Student: What is the target, and where does the nanobody sit on it?

Tutor: It is a Rieske domain-containing protein from Bacteroidota. The site spans two strands near the N-terminus, with neighbouring loops and a helix. All structures and binding outcomes here are computed, and none is backed by experiment.

Student: The target sequence is: MEWIKIFESSSRAEEVLKENHPRLLMVREKRICIVKREGKIYAVQNSCTHSAGSLHLGTINFKGELVCPQHQYQFNLKTGRENSQRSADLECYPIRESDDGVFIGI

The starting nanobody is: QVQLAESGGGLVQPGGSLRLSCSASGGIESFFSTGWYRQAPGKQRELVASIYNSPSGTTNYADSVKGRFTISRDNVEKRVYLEMNNLKPEDTAVYYCNAWRDLEQYWGQGTQVTVSS

Co-folded model of the target and the binder:
């Protein structure tokens, strides 16, 4: 697993990432969905495991689940698990925040 | 405002070598990814090589340039380089520096590379 710096600092990440607003990150030909929620940054695969829909185009519901825009499948940001286990878990990528930056583990 | 600047393009004969350089206002080291794209007349812009901000300096290359081109990052000189060896006429294109920071993509204005007898 390799750590790649994606923001220069936690402060910079706070300026760029809006609460509960999924964003697309492209690293090493991987499409990754990034979400900031309640002071934490989560990273999961961007492809919905049901329909291959793009999760960064979805929403975060009031429970904090990532909702696919195509068929409204709901995924836990911490585990990648789909709420009813109707489809495979999302791959999750670890995030490390420090004074020296924000890093994603690939 | 971020500005990327390329240099090192030119005319060379087949089999020759060139070294492209890219720098950024505010420093290239602040970008998590830097790379090179190229666009030949009548073709779409294509990835040539990229390098990521990581301890190992992870790199990625298009198949067409593997073994001939080397991307590198110099944090002291604050530049990203593309060493191009064994150049072929097919490598003729405008080469653009590309960089990613804060989930945003930035481009240079391009430098012409022409490989011709």
């Amino acid at each position: 697993m390799e750590w790649i710096k994606i923001f220069e600092s936690s402060s910079r990440a706070e300026e760029v990432l809006k609460e509960n607003h999924p964003r697309l990150l492209m690293v090493r030909e991987k499409r990754i969905c990034i979400v900031k929620r309640e002071g934490k940054i989560y990273a999961v695969q961007n492809s919905c495991t049901h329909s291959a829909g793009s999760l960064h185009l979805g929403t975060i519901n009031f429970k904090g689940e990532l909702v696919c825009p195509q068929h409204q499948y709901q995924f836990n940001l911490k585990t990648g698990r789909e709420n009813s286990q109707r489809s495979a878990d999302l791959e999750c990528y670890p995030i490390r925040e420090s004074d020296d930056g924000v890093f994603i583990g690939i | 405002q971020v500005q990327l600047a390329e240099s090192g393009g030119g005319l060379v004969q087949p089999g020759g070598s060139l070294r492209l350089s890219c720098s950024a206002s505010g420093g290239i080291e602040s970008f998590f990814s830097t790379g090179w794209y190229r666009q030949a007349p009548g073709k779409q812009r294509e990835l040539v090589a990229s390098i990521y901000n990581s301890p190992s300096g992870t790199t990625n290359y298009a198949d067409s340039v593997k073994g001939r081109f080397t991307i590198s990052r110099d944090n002291v000189e604050k530049r990203v380089y593309l060493e191009m060896n064994n150049l072929k006429p097919e490598d003729t294109a405008v080469y653009y520096c590309n960089a990613w920071r804060d989930l945003e993509q930035y481009w240079g204005q391009g430098t012409q590379v022409t490989v011709s007898s």

Numbering runs sequentially along each chain, with no antibody scheme. In the binder's CDR2, T58 hydrogen-bonds to target E2 and rests against E2 and R28. Does T58->N hurt or help binding?

Tutor: Neither, in the prediction, so the starting design remains the incumbent, our best so far. Asparagine loses the packing but keeps the hydrogen bond, which may be the more useful contact.

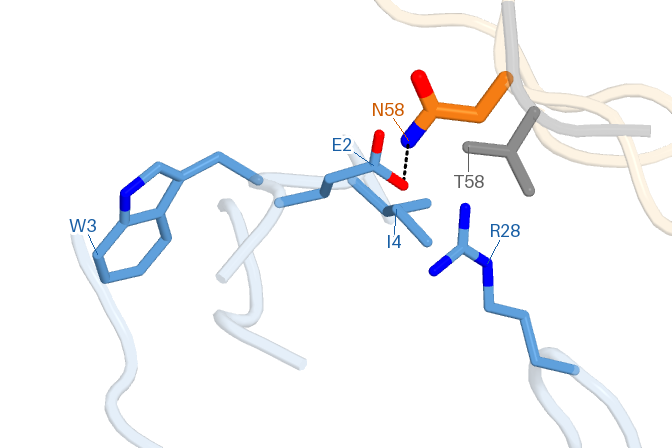
T58->N near target E2 and R28, with the old side chain gray, the new one orange and target residues blue. Each close-up shows one of several predicted models, with close polar atoms joined by dashes; the discussion ignores those that don't recur across predictions.

Student: Also in CDR2, Y52 lies against target I4, V27 and R28 and hydrogen-bonds to the R28 backbone, while S54 touches and hydrogen-bonds to target E2. Is Y52->D/S54->N favourable?

Tutor: No, it is predicted to be unfavourable, and the mutant has no reliable placement. Aspartate probably suits the hydrophobic I4 and V27 poorly, though the asparagine may share the blame.

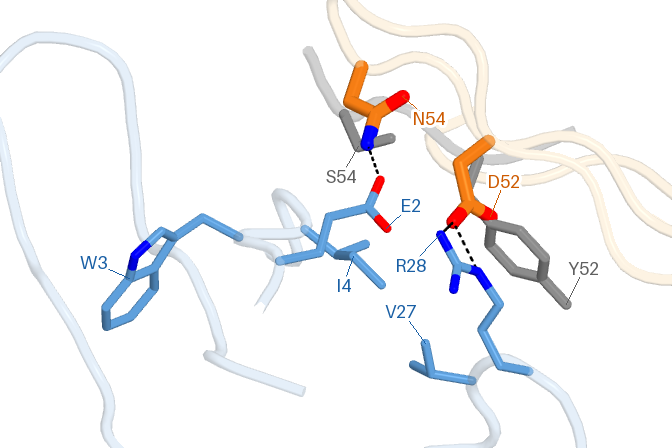
Y52->D/S54->N with target E2, I4, V27 and R28.

Student: Tell me if Y52->L, replacing that same tyrosine alone, compromises binding.

Tutor: No, predicted binding is intact, and the incumbent stays. Leucine covers target I4, V27 and R28 without the hydrogen bond, suggesting that packing matters more than the hydroxyl. Elsewhere, binder F32 leaves target K5, while binder N60, W100 and L103 gain packing with target E29, L24 and L17, respectively.

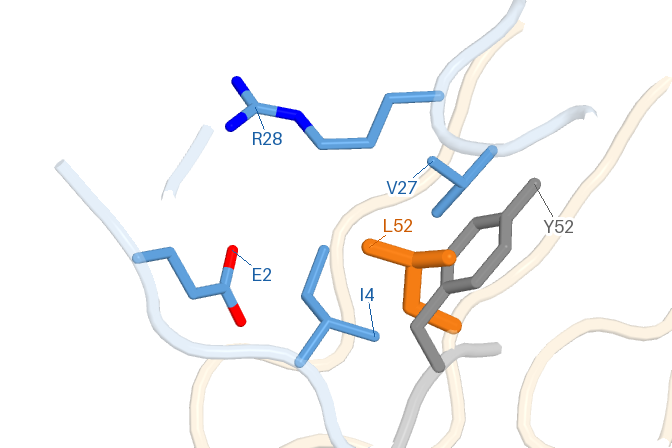
Y52->L beside target I4, V27 and R28.

Student: Binder S33, in CDR1, makes no lasting target contact. What's the outcome of S33->T?

Tutor: A reduction in predicted binding, with no dependable pose. The contacts don't explain it, though a branched side chain might disturb the loop's shape.

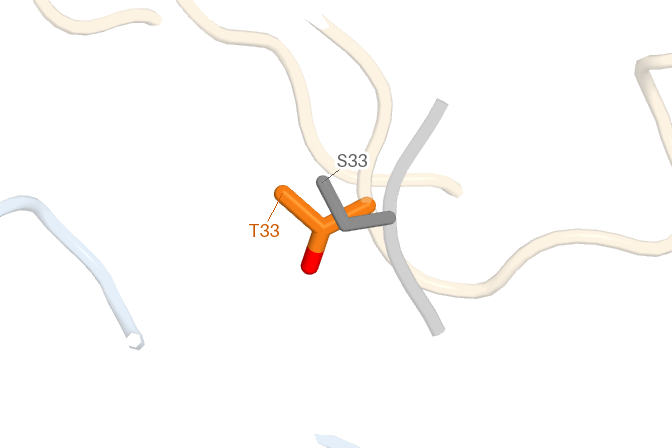
S33->T, with no target residue close enough to draw.

Student: S30 in CDR1 only grazes target E8, and S54 has its hydrogen bond to target E2. Can S30->Y/S54->T out-bind the incumbent?

Tutor: No, the prediction is a tie. Tyrosine also just brushes E8. Threonine keeps the E2 contacts and reaches target I4, which binder Y52 lets go. Retaining a small hydroxyl side chain plausibly makes this tolerable.

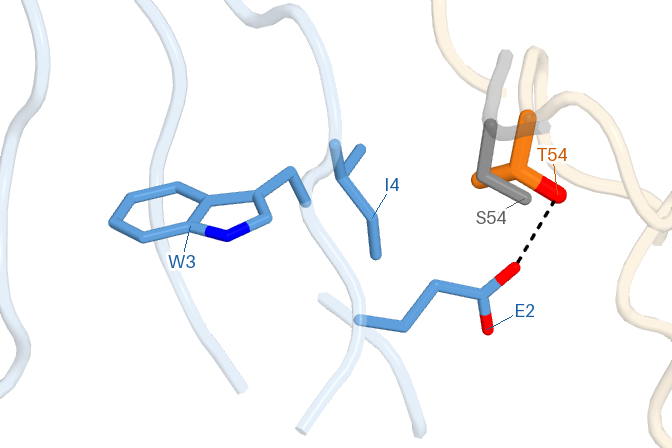
S54->T beside target E2, W3 and I4.

Student: F31 in CDR1 has no steady partner, while T58 touches target E2 and R28. Does F31->Y/T58->S strengthen, weaken or preserve binding?

Tutor: It strengthens it, by this estimate, and the mutant becomes the incumbent. Y31 still makes no steady contact, and S58 keeps the E2 hydrogen bond while shedding the packing. Serine may fit more easily, but neither mutation can be credited alone.

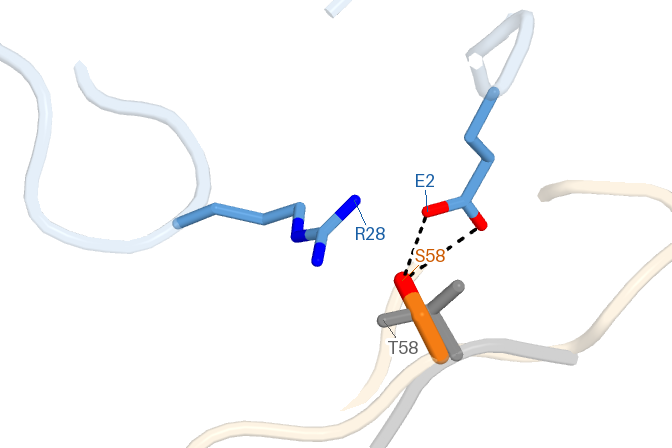
T58->S with target E2 and R28.

Student: S54 now touches target I4 as well as bonding to E2. In CDR3, D102 lies against target F7, R12 and V16 and forms a salt bridge with R12. Does S54->M/D102->W hurt or help?

Tutor: It hurts predicted binding badly, and no convincing complex emerges. Both mutations trade a short polar group for hydrophobic bulk, so losing either the hydrogen bond or the salt bridge could be responsible.

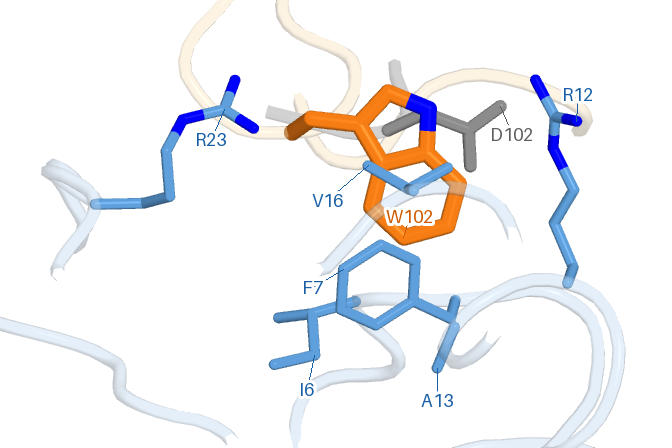
D102->W laid onto the earlier design's pose, near target F7, R12 and V16.

Student: The binder's own E29 and Y31, both in CDR1, have no persistent target contacts. Is E29->D/Y31->F favourable?

Tutor: It is predicted to be neutral, so it isn't kept. Neither new residue engages the target, though binder S58 gains a hydrogen bond to target R28. Undoing the tyrosine at no apparent cost hints that S58 drove the earlier gain, but the accompanying aspartate leaves that unproven.

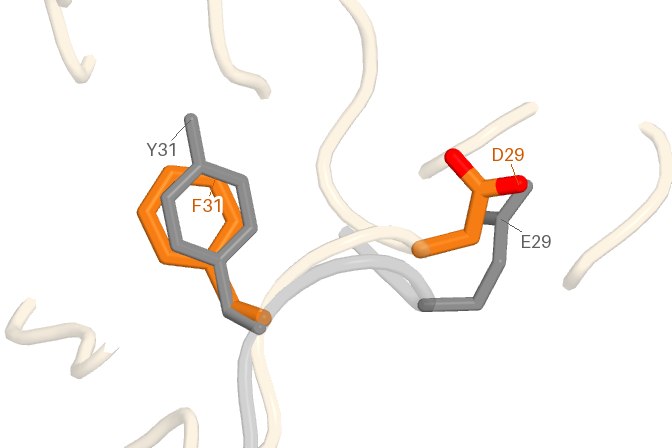
E29->D/Y31->F, with no target residue near enough to show.

Student: Next to S54 and its contacts with target E2 and I4, binder P55 skims target W3. Tell me if S54->I/P55->L compromises binding.

Tutor: Yes, predicted binding is severely compromised, and the placement becomes uncertain. Isoleucine cannot donate a side-chain hydrogen bond to E2, and removing proline may loosen the CDR2 turn. Either could contribute.

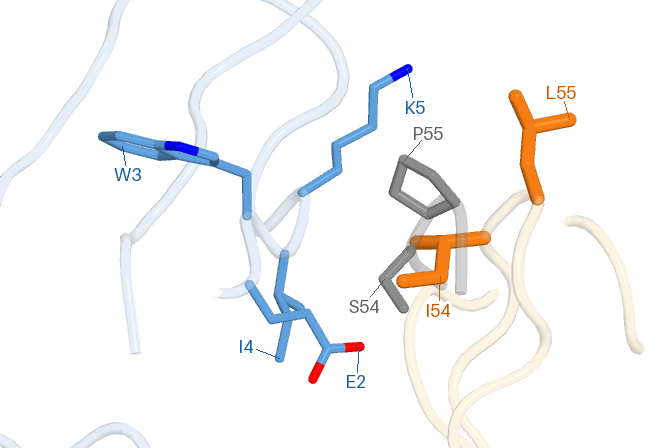
S54->I/P55->L near target E2, W3, I4 and K5.

Student: In the incumbent, F32 of CDR1 sits against target I6, L25 and V27. What's the outcome of F32->A?

Tutor: A large predicted improvement, making this the new incumbent. Alanine touches only I6. Binder L103 gains contact with target V16, while binder Y52 loses its hydrogen bond to the R28 backbone. Perhaps the ring was too bulky for the spot, and removing it lets the other loops settle.

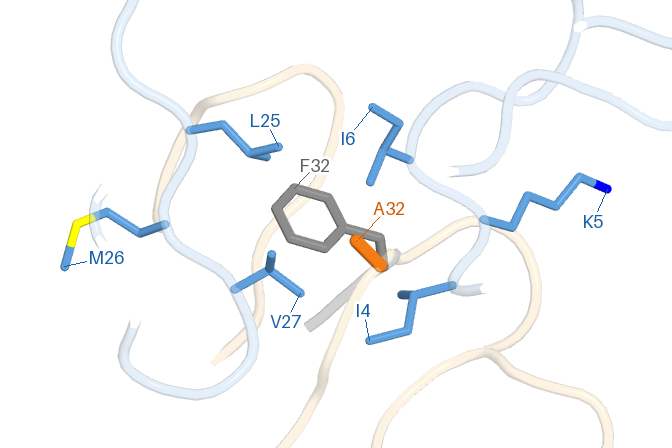
F32->A facing target I6, L25 and V27.

Student: L103 in CDR3 now nestles among target F7, V16, R23 and L25. Can L103->G out-bind the incumbent?

Tutor: No, it is predicted to fall far short, with no trustworthy pose. Glycine has no side chain to cover this largely hydrophobic patch, so an anchor is probably lost.

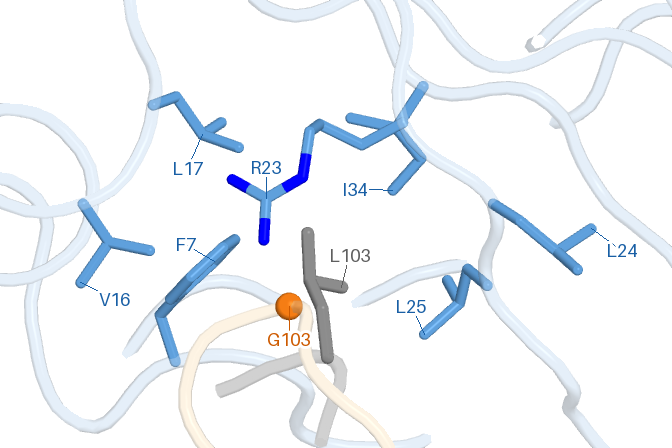
L103->G among target F7, V16, R23 and L25.

Student: Binder S30 now rests on target E8, and A32 on target I6. Does S30->N/A32->F strengthen, weaken or preserve binding?

Tutor: It weakens it greatly, by this estimate. N30 loses E8, and F32 lies against target K5 and I6. Binder Y52 regains its bond to the R28 backbone, and binder L103 loses target V16. That reversal fits the idea that the ring gets in the way, although N30 may add to the loss.

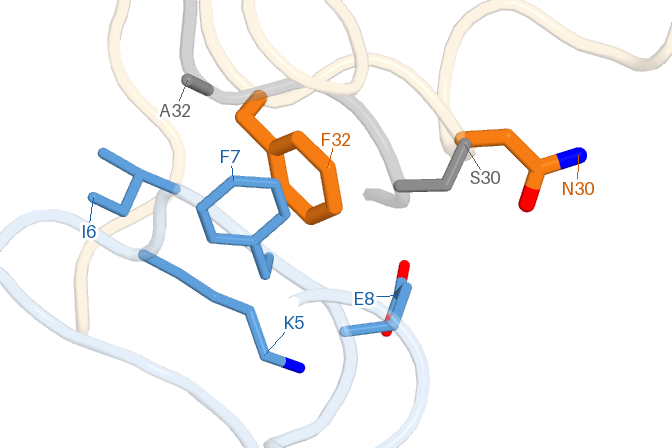
S30->N/A32->F along target K5, I6, F7 and E8.

Student: With S30 on target E8 and S58 hydrogen-bonded to target E2, does S30->R/S58->R hurt or help?

Tutor: It hurts sharply in the prediction, leaving no well-defined complex. Arginines near glutamates look attractive, but they need room, and one at binder position 58 would also be near the positive target R28. Their separate effects are unknown.

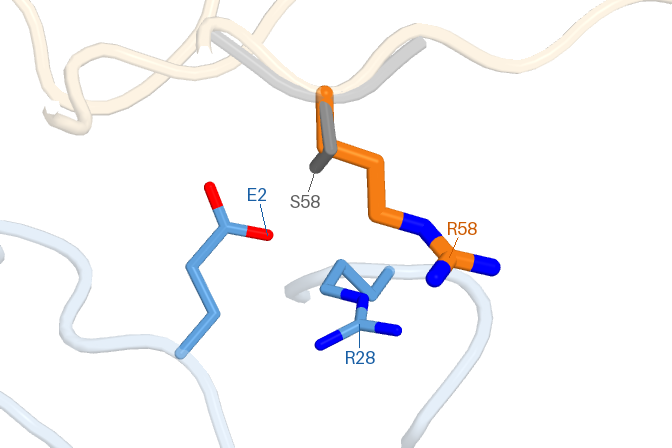
S58->R beside target E2 and R28.

Student: N53 in CDR2 leans on target K5, and their backbones hydrogen-bond. Is N53->D/S58->R, again replacing the serine at target E2, favourable?

Tutor: No, it is predicted to be strongly unfavourable, without a credible pose. Arginine at 58 is common to both of these mutants, which casts suspicion on it, but it never appears alone. Aspartate could pair with K5, yet it also adds negative charge to a loop facing E2.

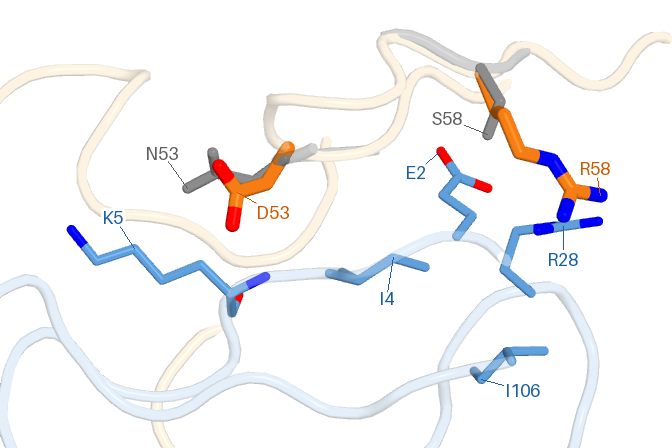
N53->D/S58->R laid onto the earlier design's pose, near target E2, K5 and R28.

Student: Y52 now contacts target I4 and R28, and L103 covers the patch around target F7 and L25. Tell me if Y52->H/L103->W compromises binding.

Tutor: Yes, heavily, according to the prediction, and the binder finds no clear seat. Tryptophan may be too large for the patch, and histidine is less hydrophobic than the tyrosine or leucine accepted at 52. The two effects can't be separated.

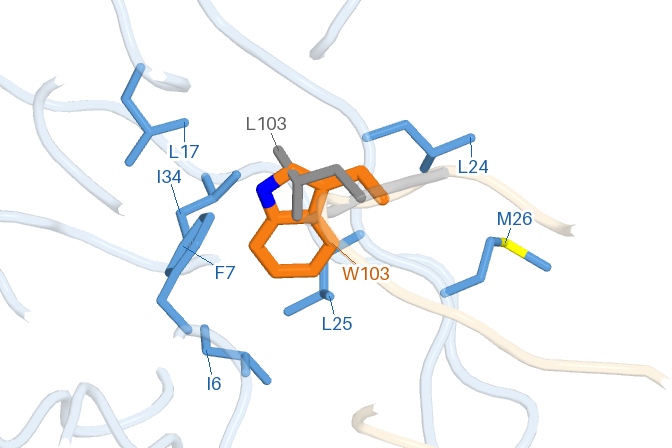
L103->W laid onto the earlier design's pose, near target F7, L17 and L25.

Student: What's the outcome of L103->N, changing only that leucine against target F7, V16, R23 and L25?

Tutor: A large reduction in predicted binding, with the pose unresolved. Asparagine is close to leucine in size but polar. Taken with the glycine result, this suggests the patch needs a hydrophobic side chain.

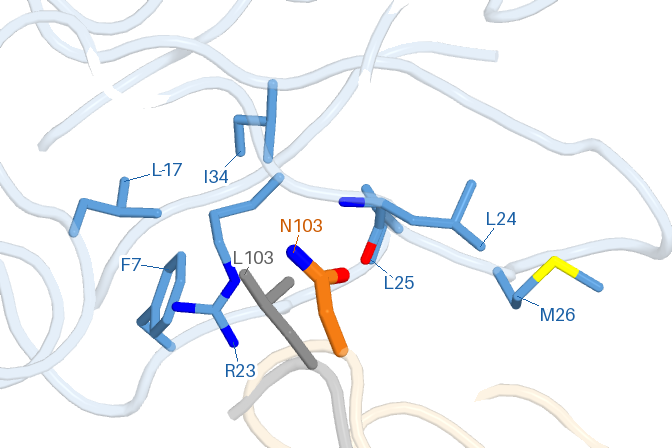
L103->N laid onto the earlier design's pose, near target F7, R23 and L25.

Student: Binder A32 touches just target I6. Can A32->D out-bind the incumbent?

Tutor: No, it falls far short in the prediction and cannot be placed reliably. Pressing a carboxylate against isoleucine is probably costly. Since alanine also beats phenylalanine, this position seems to need something both small and nonpolar.

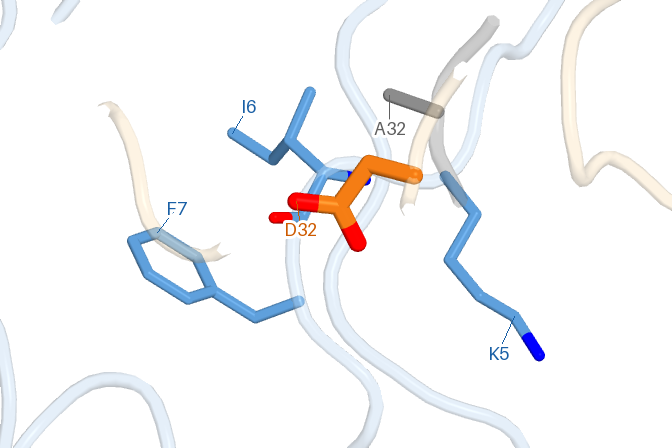
A32->D beside target K5, I6 and F7.

Student: In CDR1, S30 rests on target E8, while T34 has no steady target contact. Does S30->G/T34->I strengthen, weaken or preserve binding?

Tutor: It strengthens it, by this estimate, and the mutant takes over as incumbent. G30 hardly reaches E8, and binder I34 makes no steady contact, but R101 in CDR3 gains a salt bridge with E8. Glycine may make room for that arginine, or isoleucine may support the loops from within. Neither is isolated.

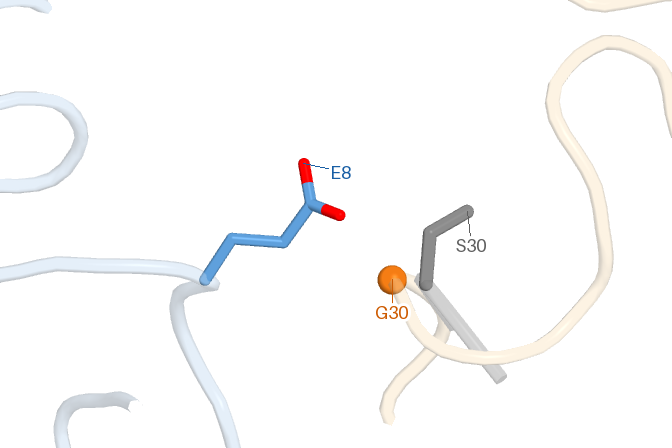
S30->G beside target E8.

Student: Which design is best overall?

Tutor: That last mutant, which carries S30->G/F31->Y/F32->A/T34->I/T58->S. It has a confidently modelled interface and is predicted to bind far better than the start.

Its sequence is: QVQLAESGGGLVQPGGSLRLSCSASGGIEGYASIGWYRQAPGKQRELVASIYNSPSGSTNYADSVKGRFTISRDNVEKRVYLEMNNLKPEDTAVYYCNAWRDLEQYWGQGTQVTVSS

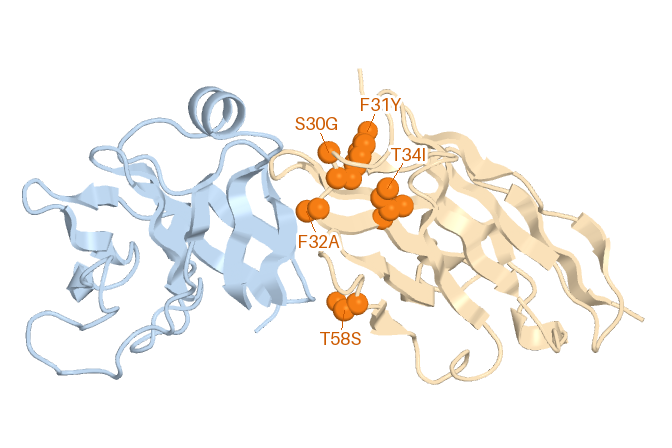
The final complex, with the target pale blue, the binder pale orange and side chains that differ from the start as orange spheres.

Student: So what does this target want from a binder?

Tutor: The predictions favour a hydrophobic anchor with polar contacts around it. In CDR3, that means leucine at 103 against target F7, V16, R23 and L25, with W100 on target M26. Binder R101, D102 and E104 pair with target E8, R12 and R23, respectively, though none of those salt bridges is tested alone.

In CDR2, they favour tyrosine or leucine at 52 over target I4 and R28, and small hydrogen-bonding side chains around target E2, with serines at 54, 56 and 58 in the best design. Binder N53 pairs its backbone with target K5, and framework N60 hydrogen-bonds to target E29. In CDR1, the clearest predicted gain comes from a small nonpolar residue, alanine, at 32 against target I6.

The predictions argue against a bulky ring or an acid at binder position 32, glycine or asparagine at 103, and even threonine at 33. With less certainty, because these come only in pairs, they also disfavour hydrophobic replacements at 54, arginine at 58, aspartate or histidine at 52, and tryptophan at 102 or 103.